Q: The target is an ImmA/IrrE family metallo-endopeptidase from the Terrabacteria group.

Target sequence: MFGIVLQPASILEHMFDVEDFACSLGIKVVESSKARFGYFCRDTGTIVVPTGVPARLRRSMIAHELGHAVYGHTVSDAKSERQADEYAARLLITEKEYRRAETMFGQDVDTLAYELNVTPSLIIAWREQFSETRCQ

Starting nanobody, numbered sequentially along the chain: QVQLQESGGGLVQAGGSLRLSCAASGRTDDIFAMAWFRQTPGKEREFVAAILVGSGITLYADSVKGRLTISRGNAKNTVSLQMNVLKPDDTAVYYCAAISPPFGRARYYWGQGTQVTVSS

Predicted starting complex, target first:
């Protein structure tokens, strides 16, 4: 299965399947009742997420752990977590989707997170990666 | 624009080996992964192996683990697929792929494919 799914133009339909995308690269996604948070196991190429988390958190966790895999992070520090969040934000939110959501619903972080089907931290990461560009 | 040039396919007897190579050119600084897929007639294209360019992590389909090895080639933006202990079931067209941003709508670039035929 290819990692790209054609998305409708509506921001209310978040059809990108991050788990399918991970699988298209040979990365496994599993759930564990013993996990308290998401992590990436380099030795097995596996993303582990806790059972029972809401879909918004689950997709955000998977995208975040893909960021760790892509960058090769071996420690969790402020820089690596920021890089993983920036990767996840770019993966899950296109500029077109973000601009439409801001236009329709305003700039409140929690509102945008709900409408774009991500965690609030990814809205913050989205904004931070573009704040310098907007000032120029 | 990423162009991919594949080489190394051919006919080999079962138990033999081949090495496939793929070189990417063009706007390659955005490539985050390079991969090999294969396709037999009447079936969908199937993932074989990938390497994440930044981290160097390699990933494999279960059906090929231990026999096929993806690695960076000697030249910049080149990957190789070392294929050992080949079986008739490995007969397929092998496609190189490069994957680039935007990641949510990741762009796949494909080579033309190279035929690998494994005879009994």
């Amino acid at each position: 299965m290819f990692g790209i799914v054609l998305q409708p133009a509506s921001i209310l339909e978040h059809m990108f399947d991050v788990e399918d995308f991970a699988c298209s690269l040979g990365i496994k996604v599993v759930e564990s009742s013993k996990a308290r948070f998401g992590y990436f196991c380099r030795d097995t190429g596996t993303i582990v997420v806790p059972t029972g988390v809401p879909a918004r958190l689950r997709r955000s966790m998977i995208a975040h752990e893909l960021g760790h895999a892509v960058y090769g992070h071996t420690v969790s520090d402020a820089k690596s977590e920021r890089q993983a969040d920036e990767y996840a934000a770019r993966l899950l939110i296109t500029e077109k989707e973000y601009r439409r959501a801001e236009t329709m619903f305003g700039q409140d972080v929690d509102t945008l997170a709900y409408e774009l089907n991500v965690t609030p931290s990814l809205i913050i990461a989205w904004r931070e990666q573009f704040s310098e560009t907007r000032c120029q | 624009q990423v162009q991919l040039q594949e080489s190394g396919g051919g006919l080999v007897q079962a138990g033999g080996s081949l090495r496939l190579s793929c070189a990417a050119s063009g706007r390659t600084d955005d490539i985050f992964a390079m991969a090999w897929f294969r396709q037999t007639p009447g079936k969908e294209r199937e993932f074989v192996a990938a390497i994440l360019v930044g981290s160097g992590i390699t990933l494999y389909a279960d059906s090929v683990k231990g026999r096929l090895t993806i690695s960076r080639g000697n030249a910049k933006n080149t990957v190789s697929l070392q294929m050992n202990v080949l079986k008739p079931d490995d007969t397929a067209v092998y496609y190189c792929a490069a994957i680039s941003p935007p990641f949510g709508r990741a762009r796949y670039y494909w080579g033309q494919g190279t035929q690998v035929t494994v005879s009994s």

A: All structures and binding outcomes here are computational predictions, and none comes from an assay.

Q: What happens when the binder's Ser55, in CDR2, is swapped to Met?

A: Predicted binding is far weaker, so the starting design remains the current lead. Ser55 hydrogen-bonds to the backbone of target Ala69, and its own backbone bonds to that of target Val70. With Met, the binder cannot be placed reliably. The longer side chain, lacking a hydroxyl, probably fits this site poorly.

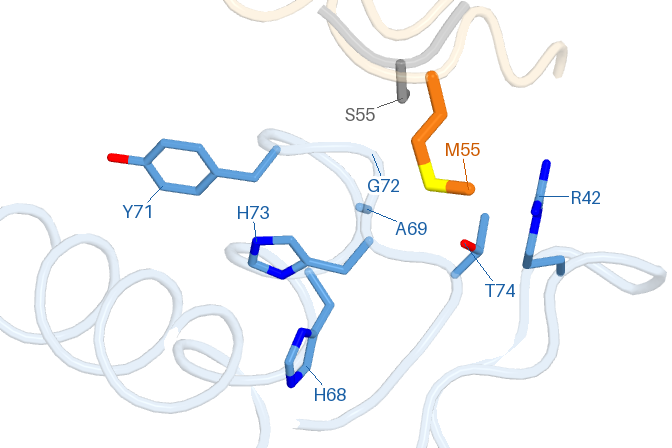
Ser55 to Met near target Ala69, Tyr71 and Gly72, with the old side chain gray, the new one orange and target residues blue. The close-ups each come from a single predicted structure, whose polar contacts are dashed; the text counts only contacts that most of the models share.

Q: What about its neighbor, Gly54 to Ile?

A: Predicted affinity rises, and this becomes the current lead. Gly54 only grazes target Val70, whereas Ile rests against target Tyr71, plausibly giving that ring a hydrophobic partner. In CDR3, binder Ile99 also gains contact with target Phe21, and binder Gly104 forms a backbone hydrogen bond with target Arg90.

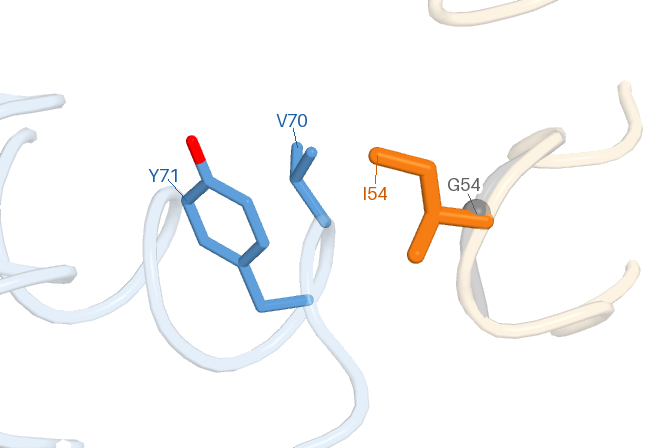
Gly54 to Ile beside target Val70 and Tyr71.

Q: And Ala50 to Val, also in CDR2?

A: The swap is predicted to be damaging and is dropped. Val presses on target Leu25, which Ala only brushes, but binder Leu59 loses target Gly26 and binder Ile99 loses Leu25. The branched side chain may disturb the fit of its neighbors.

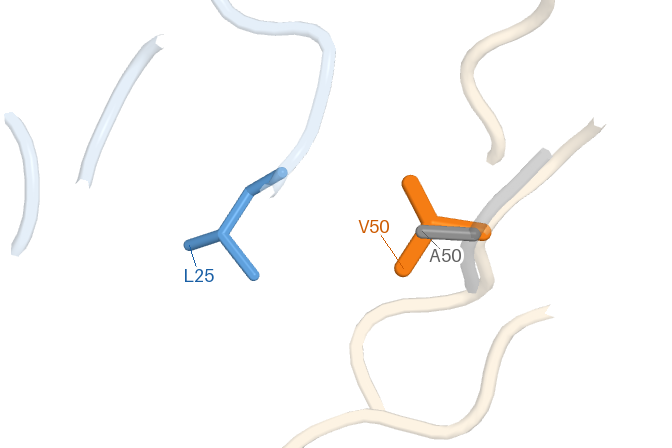
Ala50 to Val beside target Leu25.

Q: How does Ile57 to Tyr in CDR2 fare together with Arg105 to Ala in CDR3?

A: Predicted affinity falls sharply, so neither is kept. Ile57 lies against target Phe40, Arg42 and Ala69. Tyr gives up Ala69 while adding hydrogen bonds to the backbone of target Arg42 and Gly45. Ala105 loses the arginine's salt bridge to target Glu97 and most of its contact with target Phe16 and Thr94. The new bonds evidently do not compensate, but the blame cannot be assigned to one swap.

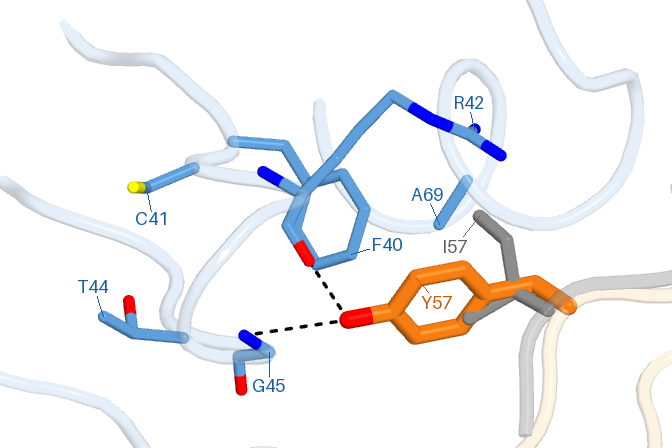
Ile57 to Tyr among target Phe40, Arg42, Gly45 and Ala69.

Q: Suppose Ser55 goes to Tyr and Arg105 to Phe?

A: The pair is predicted to be severely damaging and is discarded. No dependable binding arrangement emerges, so the new contacts are unknown. Phe cannot form the salt bridge to target Glu97, and Tyr is bulky for the serine's place by target Ala69 and Val70. The Met result casts suspicion on position 55, without proving it.

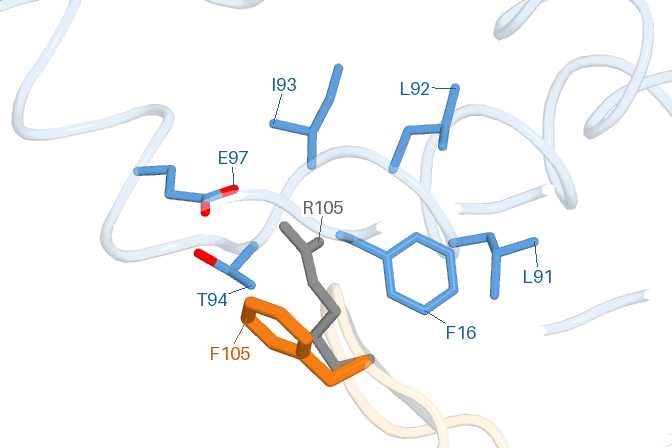
Arg105 to Phe, laid onto the earlier design's pose, near target Phe16, Thr94 and Glu97.

Q: What does Gly104 to Asp do in CDR3?

A: It is predicted to be tolerated, without displacing the current lead. The backbone hydrogen bond to target Arg90 disappears, and Asp merely skims target Thr94. Binder Pro102 gains contact with target Leu91, which may offset the loss.

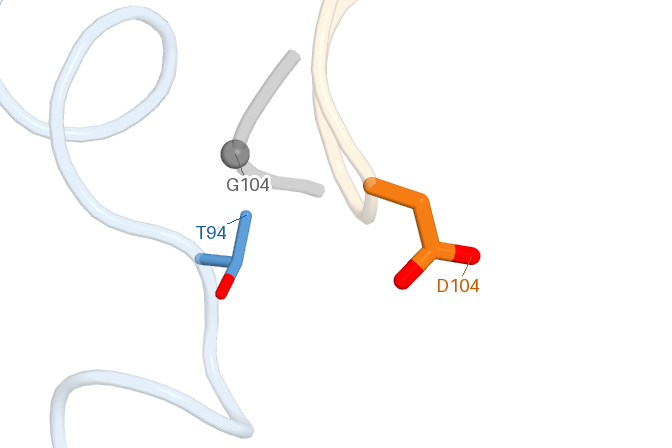
Gly104 to Asp near target Thr94, with the old binder laid onto the new pose.

Q: And Gly104 to Asp combined with Leu59 to Phe in CDR2?

A: Predicted binding is about the same, and neither swap is kept. Phe retains the leucine's contacts with target Gly26 and Ile27 and extends to target Phe40 and Gly45, while Asp104 makes no lasting contact. Since Asp alone is neutral, the larger ring seems to be accommodated without adding much.

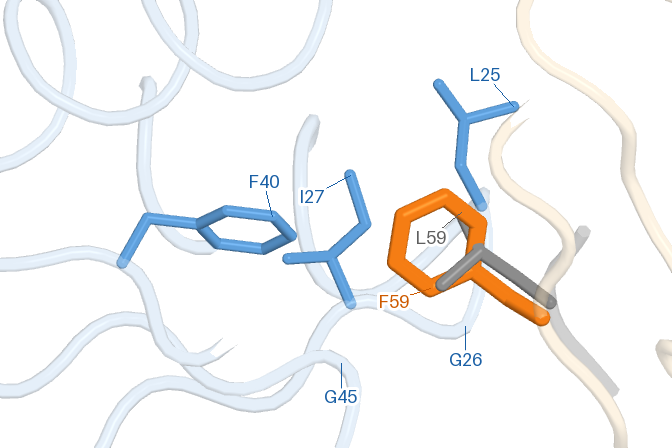
Leu59 to Phe among target Gly26, Ile27, Phe40 and Gly45.

Q: What comes of Ala50 to Val with Phe103 to Leu in CDR3?

A: Predicted affinity falls, and the current lead stays. Phe103 lies against target Arg90 and Glu95, but Leu finds no consistent partner, and binder Gly104 loses its bond to Arg90. Val50 only brushes target Leu25 here, and binder Leu59 again loses target Gly26. Val50 is unfavorable by itself, so the cost of Leu103 is unclear.

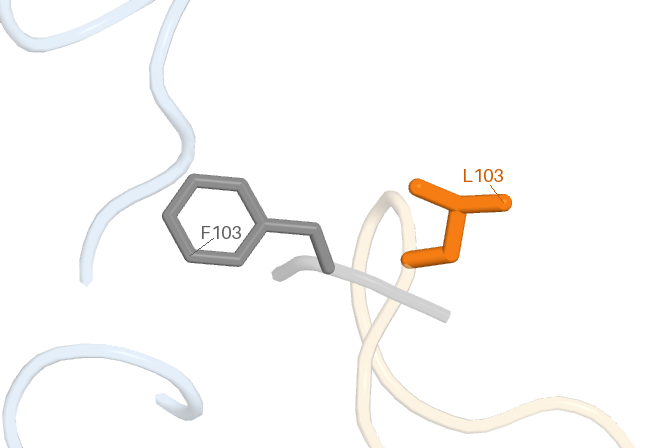
Phe103 to Leu, with the old binder laid onto the new pose and no target residue close enough to be drawn.

Q: How about Arg105 to Thr and Tyr108 to His, both in CDR3?

A: Together they are predicted to be tolerated, though they are not adopted. Thr gives up the arginine's contacts, including the salt bridge to target Glu97. His preserves the hydrogen bond to target Ser24 but loses the tyrosine's contact with target Phe21. The salt bridge thus looks dispensable, which points toward Tyr57 and Tyr55 as the likelier problems in the earlier pairs.

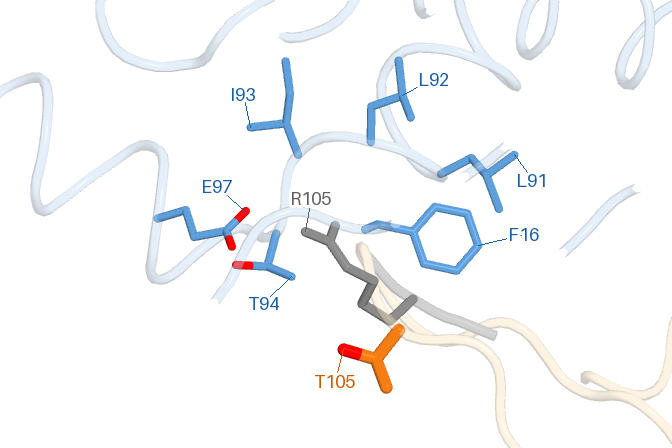
Arg105 to Thr near target Phe16, Thr94 and Glu97.

Q: What if Phe103 becomes Tyr?

A: Predicted affinity holds level, so Phe stays. Either ring lies against target Arg90 and Glu95, and the added hydroxyl picks up no hydrogen bond to the target.

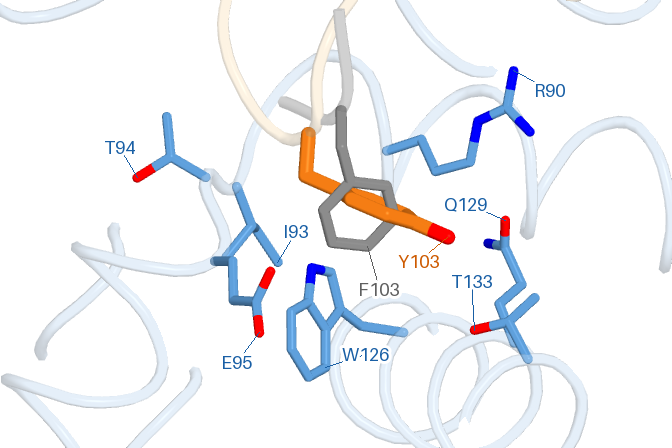
Phe103 to Tyr near target Arg90, Glu95, Trp126 and Gln129.

Q: And Leu52 to Phe, in CDR2?

A: Predicted binding is stronger, making this the current lead. Leu rests on target Ala69, while Phe also reaches target Ile27 and Val70. The broad ring probably fills this hydrophobic patch more completely, although binder Phe32 loses contact with target Leu25.

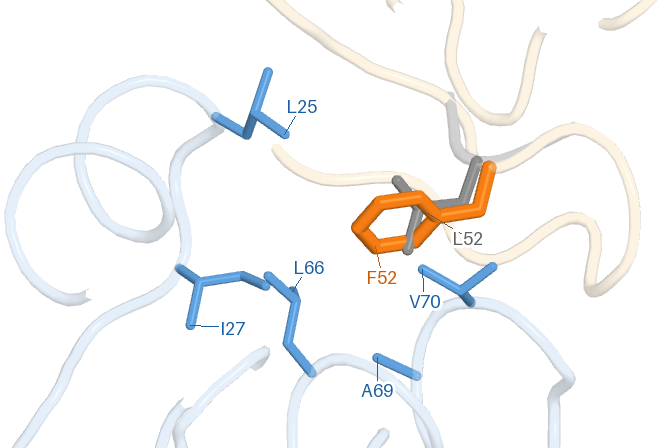
Leu52 to Phe among target Leu25, Ile27, Ala69 and Val70.

Q: What follows from Phe32 to Gln in CDR1 with Pro101 to Val in CDR3?

A: The pair is predicted to be advantageous, and both swaps enter the current lead. Phe32 touches target Phe21 and Val70. Gln keeps Val70 and trades Phe21 for target Tyr87, to which it hydrogen-bonds. Pro101 only grazes target Arg90, whereas Val nestles against Tyr87 and Leu91 on the same helix. Binder Phe52 also gains target Leu25. Polar and hydrophobic contacts around Tyr87 may both help, but neither swap can be credited alone.

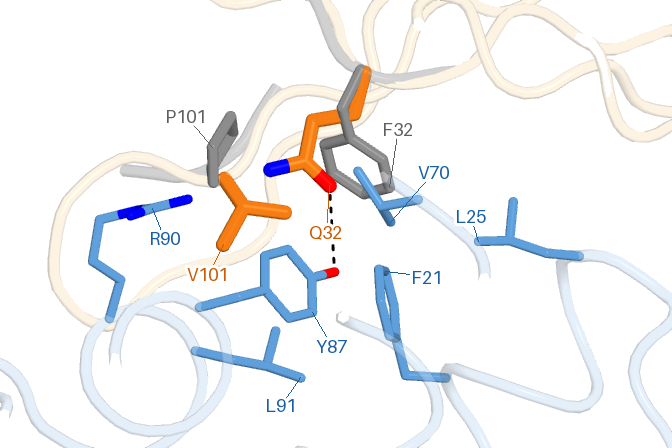
Phe32 to Gln and Pro101 to Val near target Phe21, Val70, Tyr87 and Leu91.

Q: What about the next CDR3 residue, Pro102 to Thr?

A: Predicted binding is essentially unchanged, and Pro is retained. Both residues only brush target Arg90, so this side chain appears to contribute little.

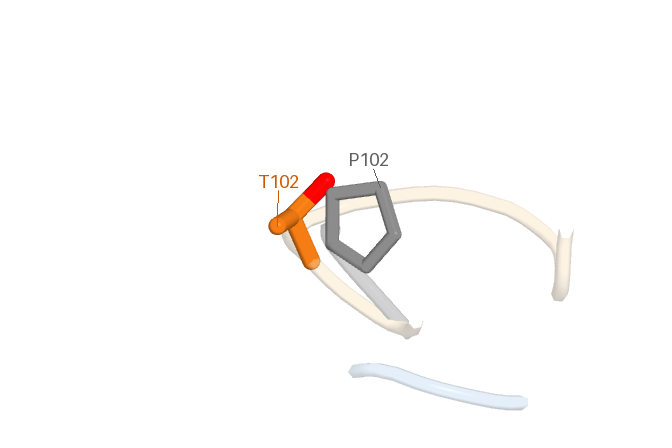
Pro102 to Thr, with no target residue close enough to be drawn.

Q: How does Ile99 to Phe, in CDR3, turn out?

A: Predicted binding is weaker, so Ile stays. Both side chains contact target Phe21 and Leu25. With Phe, however, binder Gln32 loses target Val70, binder Leu59 loses target Gly26, and binder Tyr108 loses its hydrogen bond to target Ser24. The extra bulk may nudge the binder out of its close fit.

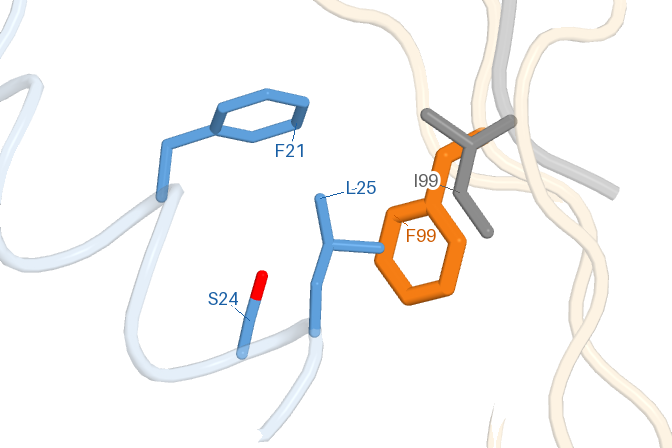
Ile99 to Phe beside target Phe21, Ser24 and Leu25.

Q: And Tyr108 to Phe?

A: It is predicted to be tolerated but is not carried forward. Removing the hydroxyl ends the hydrogen bond to target Ser24, while the ring keeps target Phe21 and gains Leu25. Binder Phe103 also picks up target Phe130. Hydrophobic contact may stand in for the lost bond.

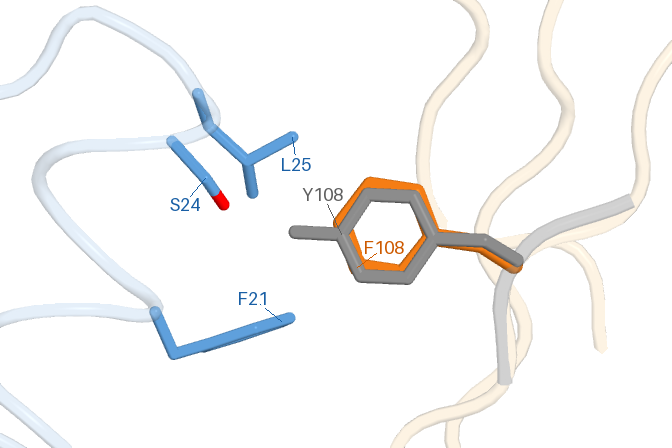
Tyr108 to Phe beside target Phe21, Ser24 and Leu25.

Q: What happens with Ser55 to Tyr alongside Ile99 to Phe?

A: Predicted affinity drops steeply, and both are rejected. In the current lead, Ser55 bonds to target Ala69 and Val70 and also touches target Tyr71. The variant has no trustworthy placement on the target. Phe99 alone costs less and still docks, so the large residue at 55 probably accounts for the additional damage.

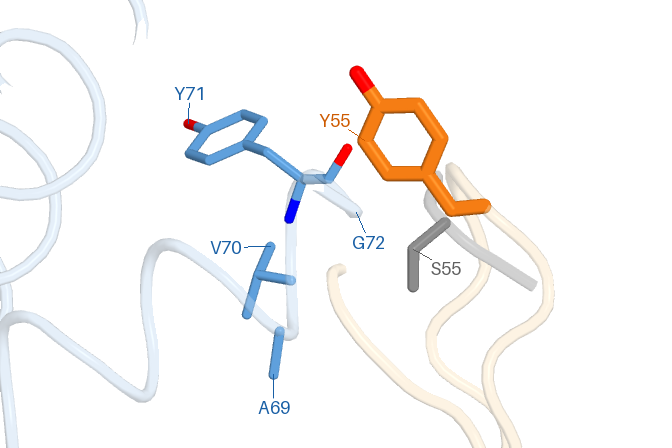
Ser55 to Tyr, laid onto the earlier design's pose, near target Ala69, Val70, Tyr71 and Gly72.

Q: What does Arg105 to Gly do?

A: Predicted affinity is about even, leaving the current lead in place. In this design Arg105 has no salt bridge and only skims target Glu13, Arg90 and Leu91. Gly forms backbone hydrogen bonds with Arg90 and Leu91, and binder Phe103 gains target Phe130. Those contacts bring no clear benefit, but the arginine again seems unnecessary.

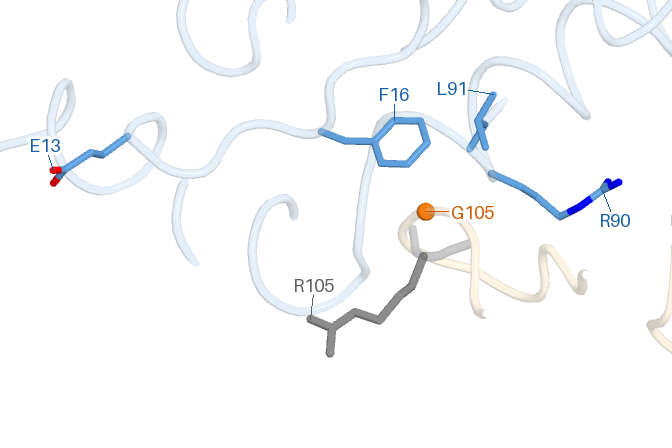
Arg105 to Gly near target Glu13, Phe16, Arg90 and Leu91.

Q: And Ile99 to Val?

A: The swap is predicted to be neutral, so Ile remains. The shorter Val keeps target Phe21 but no longer reaches Leu25. This position seems to accept a little less bulk more readily than an aromatic ring.

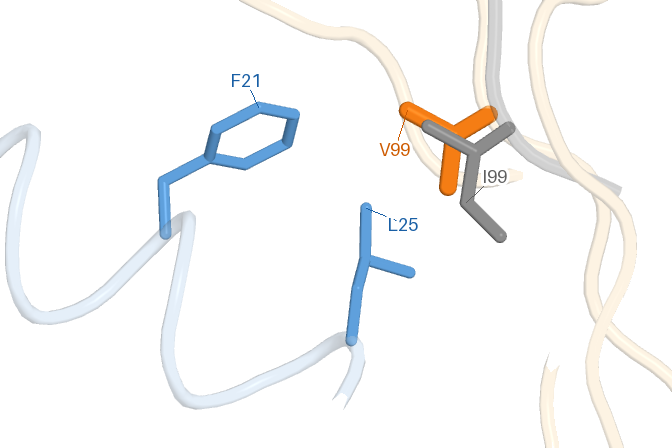
Ile99 to Val beside target Phe21 and Leu25.

Q: Which design is best overall?

A: The one carrying Gly54 to Ile, Leu52 to Phe, Phe32 to Gln and Pro101 to Val. Its predicted binding is far stronger than that of the starting design, and its interface is modelled with confidence.

Final sequence: QVQLQESGGGLVQAGGSLRLSCAASGRTDDIQAMAWFRQTPGKEREFVAAIFVISGITLYADSVKGRLTISRGNAKNTVSLQMNVLKPDDTAVYYCAAISVPFGRARYYWGQGTQVTVSS

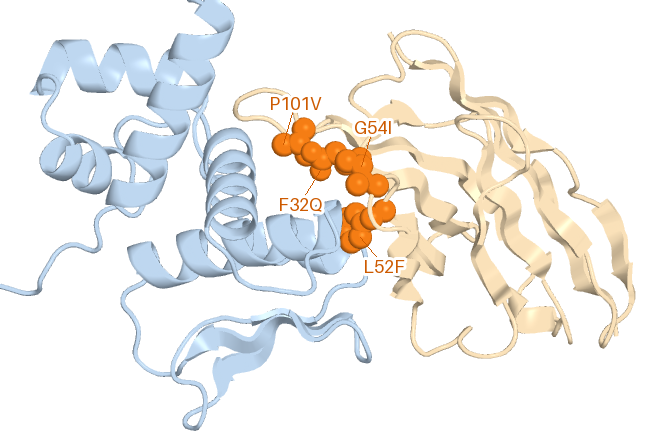
The whole final complex, with the target pale blue, the binder pale orange and the side chains that differ from the start as orange spheres.

Q: What does this target want from a binder?

A: The predictions favor a close, mainly hydrophobic fit centered on CDR2. Binder position 52 suits an aromatic ring spanning target Leu25, Ile27, Ala69 and Val70, and position 54 suits an aliphatic side chain against target Tyr71. Next to it, they favor keeping the small Ser55, hydrogen-bonded to the target's backbone, and Ile57 against target Phe40, Arg42 and Ala69.

Around target Tyr87 and Leu91, they favor binder Gln32 as a hydrogen-bonding partner together with hydrophobic Val101. Target Phe21 suits Ile or Val at binder position 99, supported by a ring at 108. Position 103 accepts Phe or Tyr against target Arg90, while 102, 104 and 105 look permissive. In the framework, Phe47 meets target Leu25 and Gly26, and Asp62 forms a salt bridge with target Lys28, but the trials test neither.

The predictions argue against added bulk at binder positions 50, 55 and 99, and probably against Tyr at 57. A new contact can come at the expense of neighboring ones, so they favor side chains that fill open space while preserving the surrounding fit.